Ribosome-binding factor A and a minibinder, variant by variant

The target is ribosome-binding factor A from the Parcubacteria group; the sequence may be one domain of it.

Target sequence: MSNFRDIKIENRVKELSASFIEREASPSSLITVTRVLMSKDSKKAKIMISVLPKEKENAAYGFIKRNLGEMRKYISSSLKINPIPFLDVEIDEGEKNRQKIDELLNNS

Starting binder, 68 residues: DLEKIIENFNNFVRNTIAIRWLKRMIKEAEKEGDKKEAKKYKKALKAVKEMREEALKKFLYYVKKALQ

Co-folded model of the target and the binder:
Amino acid sequence: MSNFRDIKIENRVKELSASFIEREASPSSLITVTRVLMSKDSKKAKIMISVLPKEKENAAYGFIKRNLGEMRKYISSSLKINPIPFLDVEIDEGEKNRQKIDELLNNS
Amino acid sequence: DLEKIIENFNNFVRNTIAIRWLKRMIKEAEKEGDKKEAKKYKKALKAVKEMREEALKKFLYYVKKALQ
């Protein structure tokens, strides 16, 4: 598959994963999909997330990790392309805007 | 400076979403009678509103610069 197909898939996976998370996750944390990264062979997509507050990060990661299959099913039903990549999730440790807000929430 | 245009647009969007979440957290804290928690979120809300406006200003600045 071409690199242009991967970019299109990344954008759609980002939109649909964000939609899935908004519908299914607890409102007590804010989970943001910041990027989607395709593997070199285009078989896997890594969903990068940031979480507010920081204390809810592990719970959010675990929730998404446990629900990757349902998320893939949701995304598959919305895309006309086959096959869609297998999904994984990773925390976006470099997202500065989240870090600023988290500091405000924990402020002295 | 396309990277800075995109960065500030993304920050504007993310801060808009964070404002909505903070308003929800304030509402929940007030419902539970937790005045300390509500005050924490209200302080953050004010600051994030300023961050959103700053991101918008920077976005417009870099767009204008790129058009020169």
């Amino acid at each position: 598959m071409s690199n242009f197909r991967d970019i299109k898939i990344e954008n759609r996976v980002k939109e649909l994963s964000a939609s899935f998370i908004e519908r299914e996750a607890s409102p007590s944390s804010l989970i943001t999909v910041t990027r989607v990264l395709m593997s070199k062979d285009s078989k896997k997509a890594k969903i990068m997330i940031s979480v507010l507050p920081k204390e809810k990060e592990n719970a959010a990661y675990g929730f998404i990790k446990r629900n990757l299959g349902e998320m893939r099913k949701y995304i598959s039903s919305s895309l006309k392309i086959n096959p869609i990549p297998f999904l994984d999730v990773e925390i976006d440790e470099g997202e500065k805007n989240r870090q600023k807000i988290d500091e405000l929430l924990n402020n002295s | 400076d396309l990277e800075k245009i995109i960065e500030n647009f993304n920050n504007f969007v993310r801060n808009t979403i964070a404002i909505r979440w903070l308003k929800r957290m304030i509402k929940e804290a007030e419902k539970e009678g937790d005045k300390k928690e509500a005050k924490k979120y209200k302080k953050a809300l004010k600051a994030v509103k300023e961050m959103r406006e700053e991101a918008l200003k920077k976005f417009l600045y870099y767009v204008k610069k790129a058009l020169q």

Every structure and every effect on binding described here is computed from models, and none of it has been tested at the bench.

1. We begin with R14H+E53K, and this variant comes out ahead in the prediction, so it becomes the parent sequence. Position 14 is on the binder's first helix. R14 pairs its charge with the target's E95 and also touches T34. H14 gives that up, hydrogen-bonds to the target's N97 and rests against T32, N97 and R98. Perhaps a polar ring suits this patch better than a long charged chain. Residue 53, on helix 2, has no steady target contact before or after, and its share of the gain is unknown.

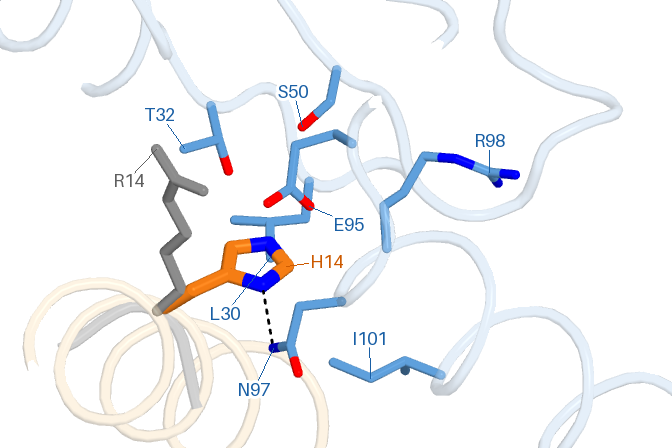
R14H on the binder, old side chain gray and new one orange, with target residues including T32, E95, N97 and R98 in blue. Dashes in these pictures mark polar contacts in a single prediction; the text goes by what most predictions agree on, which may be fewer bonds.

2. Next is a single swap on helix 2, A47E. It comes out behind in the prediction, and the parent sequence stays. A47 is a small residue resting against the target's L104, and E47 still touches that leucine. So the contact survives, but its character changes: a likely reason for the loss is that a charged side chain now sits against a greasy one.

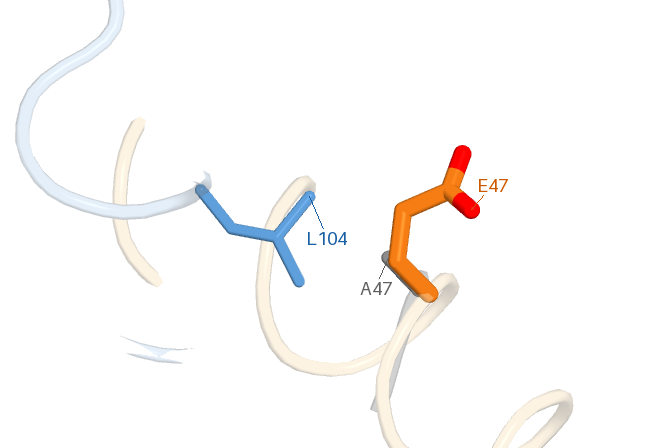
A47E on the binder, beside the target's L104.

3. R24Y+F59Y is the next variant. In the prediction it comes out ahead, and both swaps are carried forward. On helix 1, R24 only grazes the target's P27, whereas Y24 settles firmly against it. Aromatic rings often sit well on proline, which may be what helps. Residue 59, on helix 2, makes no steady contact with the target in either form, so nothing here shows whether F59Y matters.

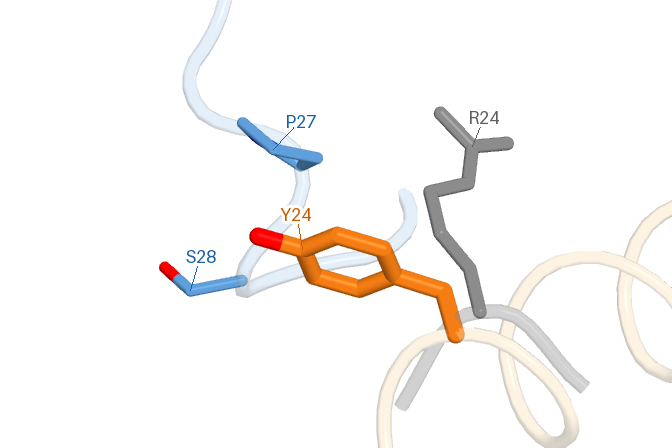
R24Y on the binder, with the target's P27 and S28.

4. Now two helix 1 positions change together, N11Q+R20H. The variant comes out behind, and we keep the parent sequence. N11 sits against the target's N97; Q11, one carbon longer, makes only slight contact there. R20 brushes the target's E22, and H20 loses even that. Weaker contact at both places fits the result, but the pair can't be separated.

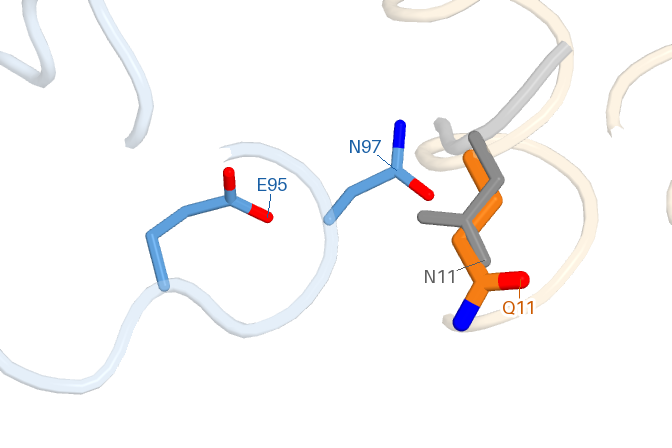
N11Q on the binder, with the target's E95 and N97.

5. W21H+M25L also falls on helix 1, and it comes out far behind in the prediction. The parent sequence stands. W21 reaches S29, L30, L52, P53 and L105 of the target and hydrogen-bonds to the backbone of P27, while M25 touches S28. With both replaced, the model no longer places the binder with any confidence, so there are no new contacts to read. Histidine is smaller and more polar than tryptophan, and probably can't cover that greasy surface. How much M25L adds is unclear.

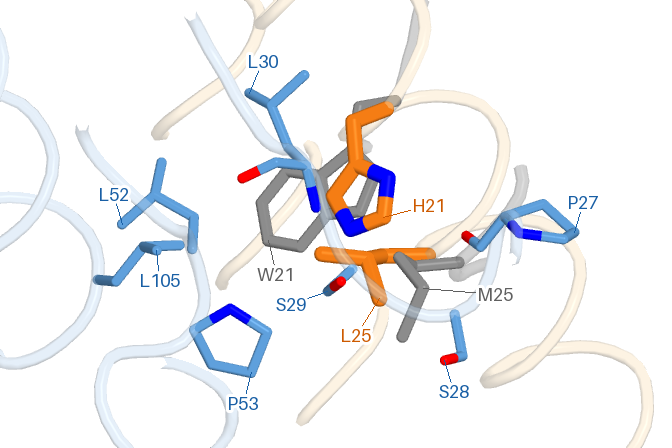
W21H and M25L on the binder, with target residues including P27, S28, L30, L52 and L105.

6. Here is a subtle one, I17L, again on helix 1. The prediction puts it ahead, and L17 joins the parent sequence. Both side chains rest against the target's L30, and they are equal in size and greasiness; only the branching differs. Nearby, W21 gains contact with the target's S28 and gives up its hydrogen bond to the backbone of P27. My guess is that leucine's shape lets the neighbors fit a little better.

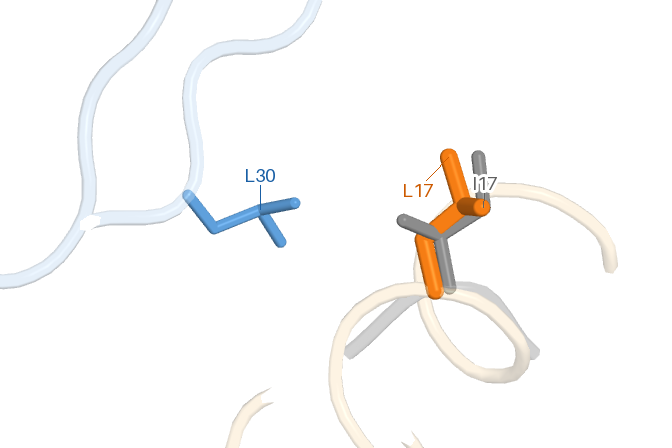
I17L on the binder, beside the target's L30.

7. Suppose we fill a small position with a large ring: A18Y+K43N. This variant comes out far behind, and the parent sequence is unchanged. A18, on helix 1, only skims the target's L30 and I101. Y18 touches L30, L52, N97 and I101 and hydrogen-bonds to E95, which looks like a richer interface. But H14 loses both its contact and its hydrogen bond with N97, so the ring may be crowding its neighbor. On helix 2, K43 also loses a light touch on N107 and S108 when it becomes asparagine.

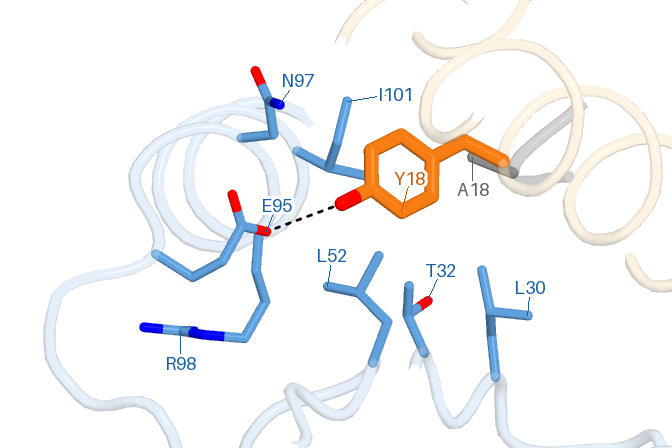
A18Y on the binder, with target residues including L30, L52, E95, N97 and I101.

8. L17I+K43A puts isoleucine back at position 17 and trims a lysine on helix 2. It comes out behind in the prediction, and L17 stays in the parent sequence. I17 still rests against the target's L30, but W21 loses its contact with S28, the one that appeared when leucine came in. A43 no longer reaches N107 or S108. The result agrees with the earlier I17L comparison, though K43A may contribute too.

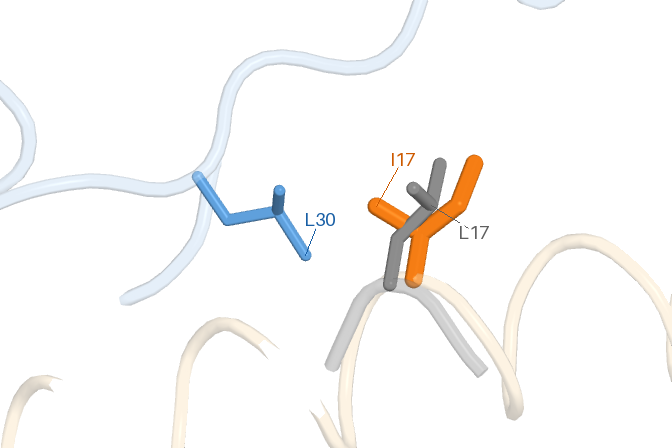
L17I on the binder, beside the target's L30.

9. The next variant is N11H+A44L, one swap on each helix. It comes out behind, and neither is kept. H11 still sits against the target's N97. L44 gains a good deal, touching I101, L104 and L105 where A44 only skims the two leucines. Elsewhere, W21 loses S28 and L105, and A47 loses L104. One reading is that the bulkier leucine wins its contacts at its neighbors' expense, but N11H could share the blame.

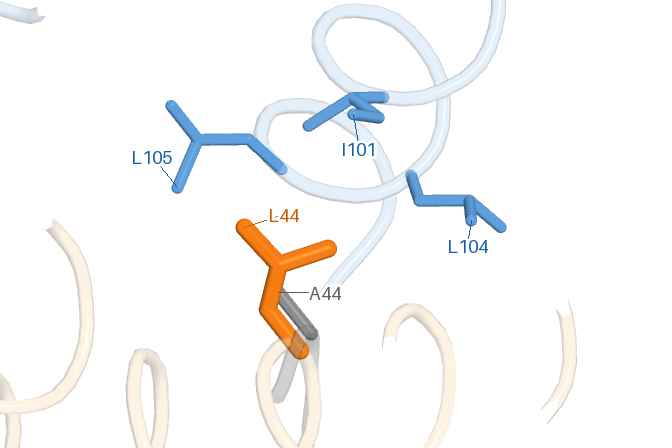
A44L on the binder, with the target's I101, L104 and L105.

10. M25F stands alone, so it can be read cleanly. In the prediction it comes out far behind, and M25 remains. F25 touches the target's S28, as methionine does, and adds P27. Around it, though, H14 no longer rests against N97 and W21 moves off S28. A rigid ring in place of a flexible chain may be what disturbs them.

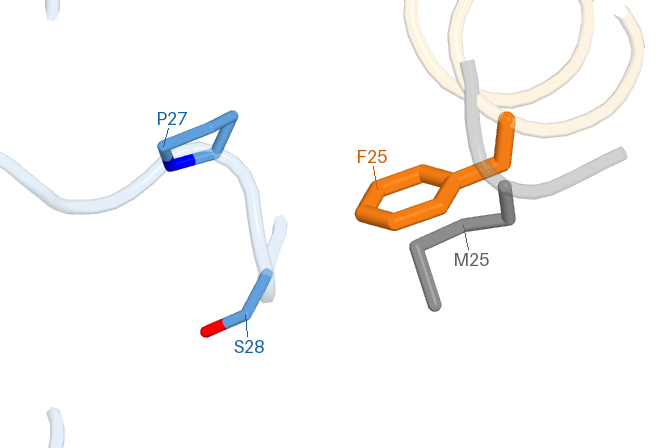
M25F on the binder, with the target's P27 and S28.

11. With R20F+A47G, the prediction comes out level, and the parent sequence carries on. R20 now forms a salt bridge with the target's E22, and F20 loses it. G47 makes only faint contact with L104, while neighboring A44 picks up L104 and L105. Losses and gains may roughly cancel, but the two swaps could also be pulling in opposite directions.

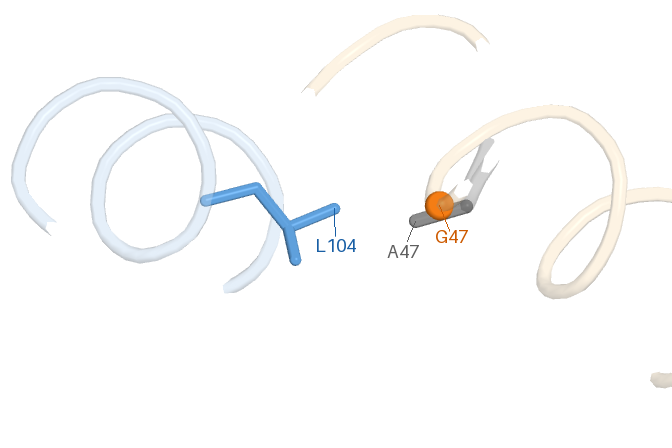
A47G on the binder, beside the target's L104.

12. Moving along helix 2, we try K40T. It comes out no different in the prediction, and the parent sequence keeps its lysine. K40 rests against the target's S108, while the shorter T40 touches L105 instead. One modest contact replaces another, and neither the lysine's charge nor its length seems to count for much here.

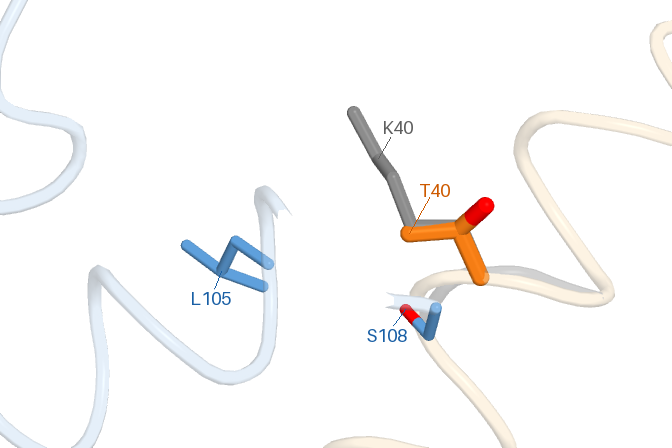
K40T on the binder, with the target's L105 and S108.

13. At the same position, K40R keeps the charge. Again the variant is on a par with the parent sequence, which stays. R40 holds the contact with the target's S108 and adds a hydrogen bond to the backbone of L105, and A44 gains contact with L105 as well. None of this moves the prediction, so added contacts at this spot appear to be worth little.

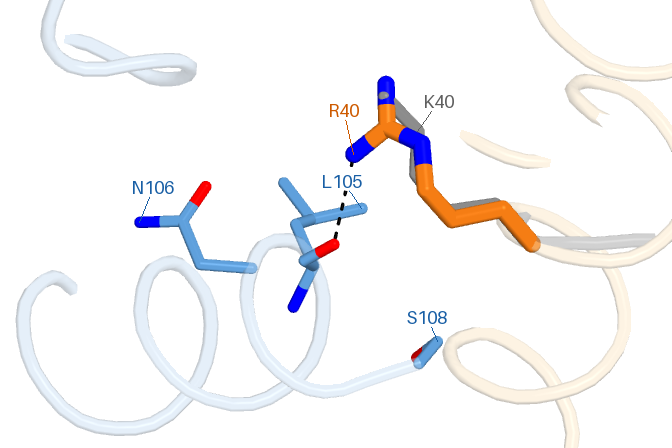
K40R on the binder, with the target's L105, N106 and S108.

14. K40Y+A44M changes two helix 2 neighbors at once. The variant comes out far behind, and both swaps are dropped. The model finds no placement of the binder it can trust, so the new side chains have no contacts to describe. Both are much larger than what they replace, or bulkier in the ring's case, and crowding is a fair suspicion. Which of them does the harm can't be told from this pair.

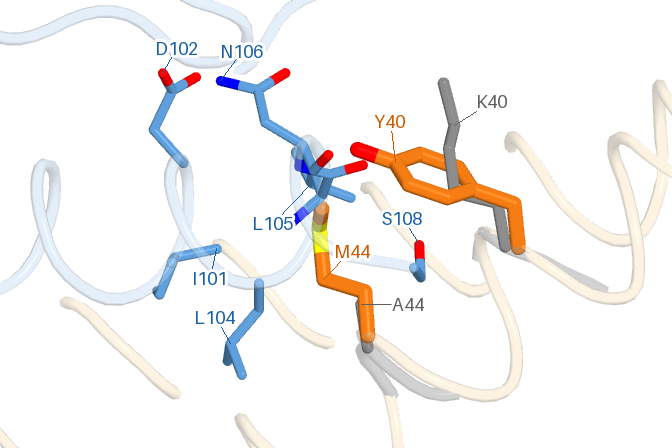
A44M and K40Y on the binder, laid onto the earlier design's pose, with target residues including I101, L104, L105 and S108.

15. L17Y+A44Q again touches both helices, and it comes out far behind in the prediction. The parent sequence holds. L17 rests against the target's L30, and A44 lightly meets L104 and L105. Once more no reliable placement emerges. Tyrosine is larger than leucine and glutamine is larger and more polar than alanine, so either could be at fault.

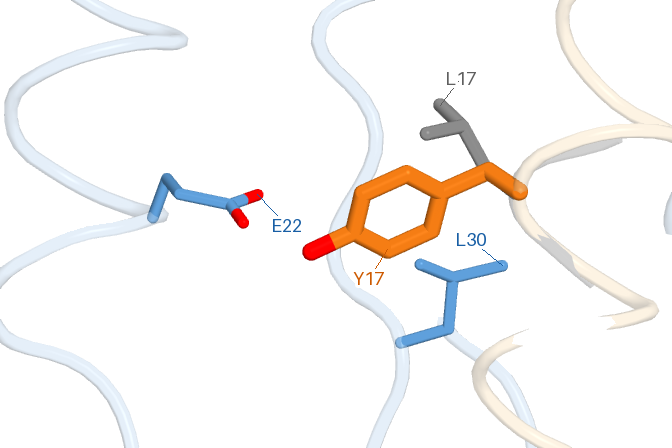
L17Y on the binder, laid onto the earlier design's pose, with the target's E22 and L30.

16. Y24F removes a single hydroxyl from helix 1. The prediction comes out unchanged, and Y24 stays. F24 rests against the target's P27 just as tyrosine does. That suggests the ring is what counts here, with the hydroxyl adding little.

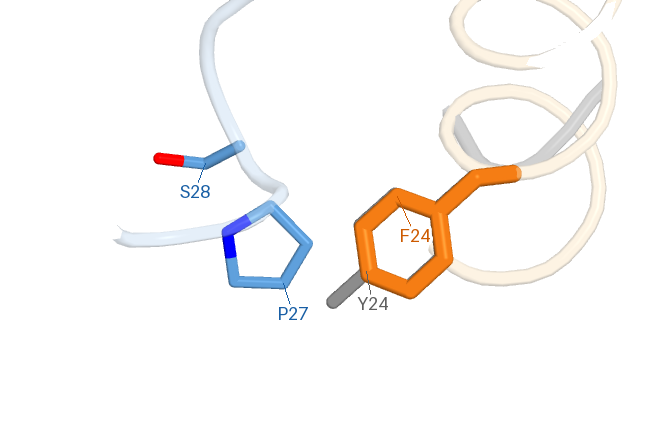
Y24F on the binder, with the target's P27 and S28.

17. A44Q now appears by itself, and it comes out far behind, leaving the parent sequence as it was. A44 only grazes the target's L104 and L105, yet changing it costs the model its confident placement. A longer, polar side chain probably suits neither the space nor the leucines. This also informs the L17Y+A44Q variant: glutamine alone is enough for a large drop, so the effect of Y17 remains unknown.

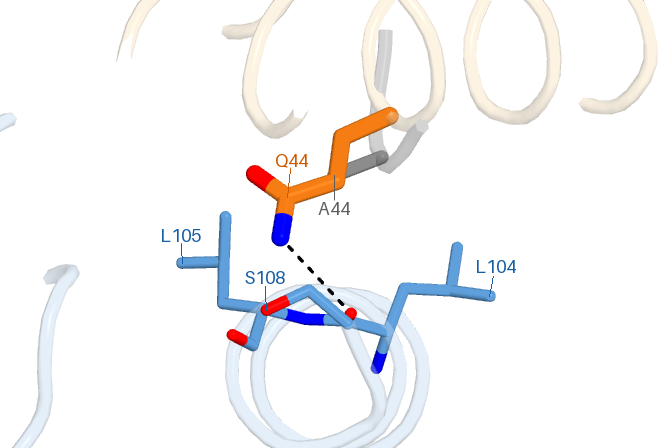
A44Q on the binder, with the target's L104, L105 and S108.

The best design overall is therefore the parent sequence reached with I17L. It carries R14H, I17L, R24Y, E53K and F59Y, and its predicted binding is far better than the start's.

Final binder: DLEKIIENFNNFVHNTLAIRWLKYMIKEAEKEGDKKEAKKYKKALKAVKEMRKEALKKYLYYVKKALQ

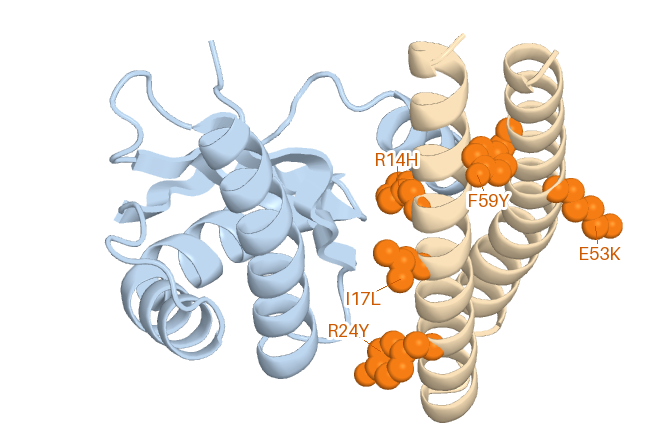
The whole final complex, target pale blue and binder pale orange, with side chains that differ from the start as orange spheres.

So what does this target want from a binder? The predictions favor a first helix that does most of the work. W21 covers the greasy patch around L30, L52, P53 and L105, and losing it together with M25 is very costly. Position 25 wants a flexible, greasy methionine, since phenylalanine alone fails badly. Position 17 wants leucine against L30, and position 24 an aromatic ring against P27. Near N97, the model favors small polar side chains: N11 and H14, though every swap there came with a partner.

On the second helix, the predictions favor staying small where it faces L104 and L105. Alanine at 44 looks essential: glutamine alone is ruinous, and the larger greasy residues also lose, though in company. Position 47 should avoid a negative charge. Position 40 is forgiving of threonine or arginine.

The broader lesson is to judge a swap by its neighbors as well as its own contacts. Y18, L44 and F25 all touch more of the target than the residues they replace, and all three variants come out behind.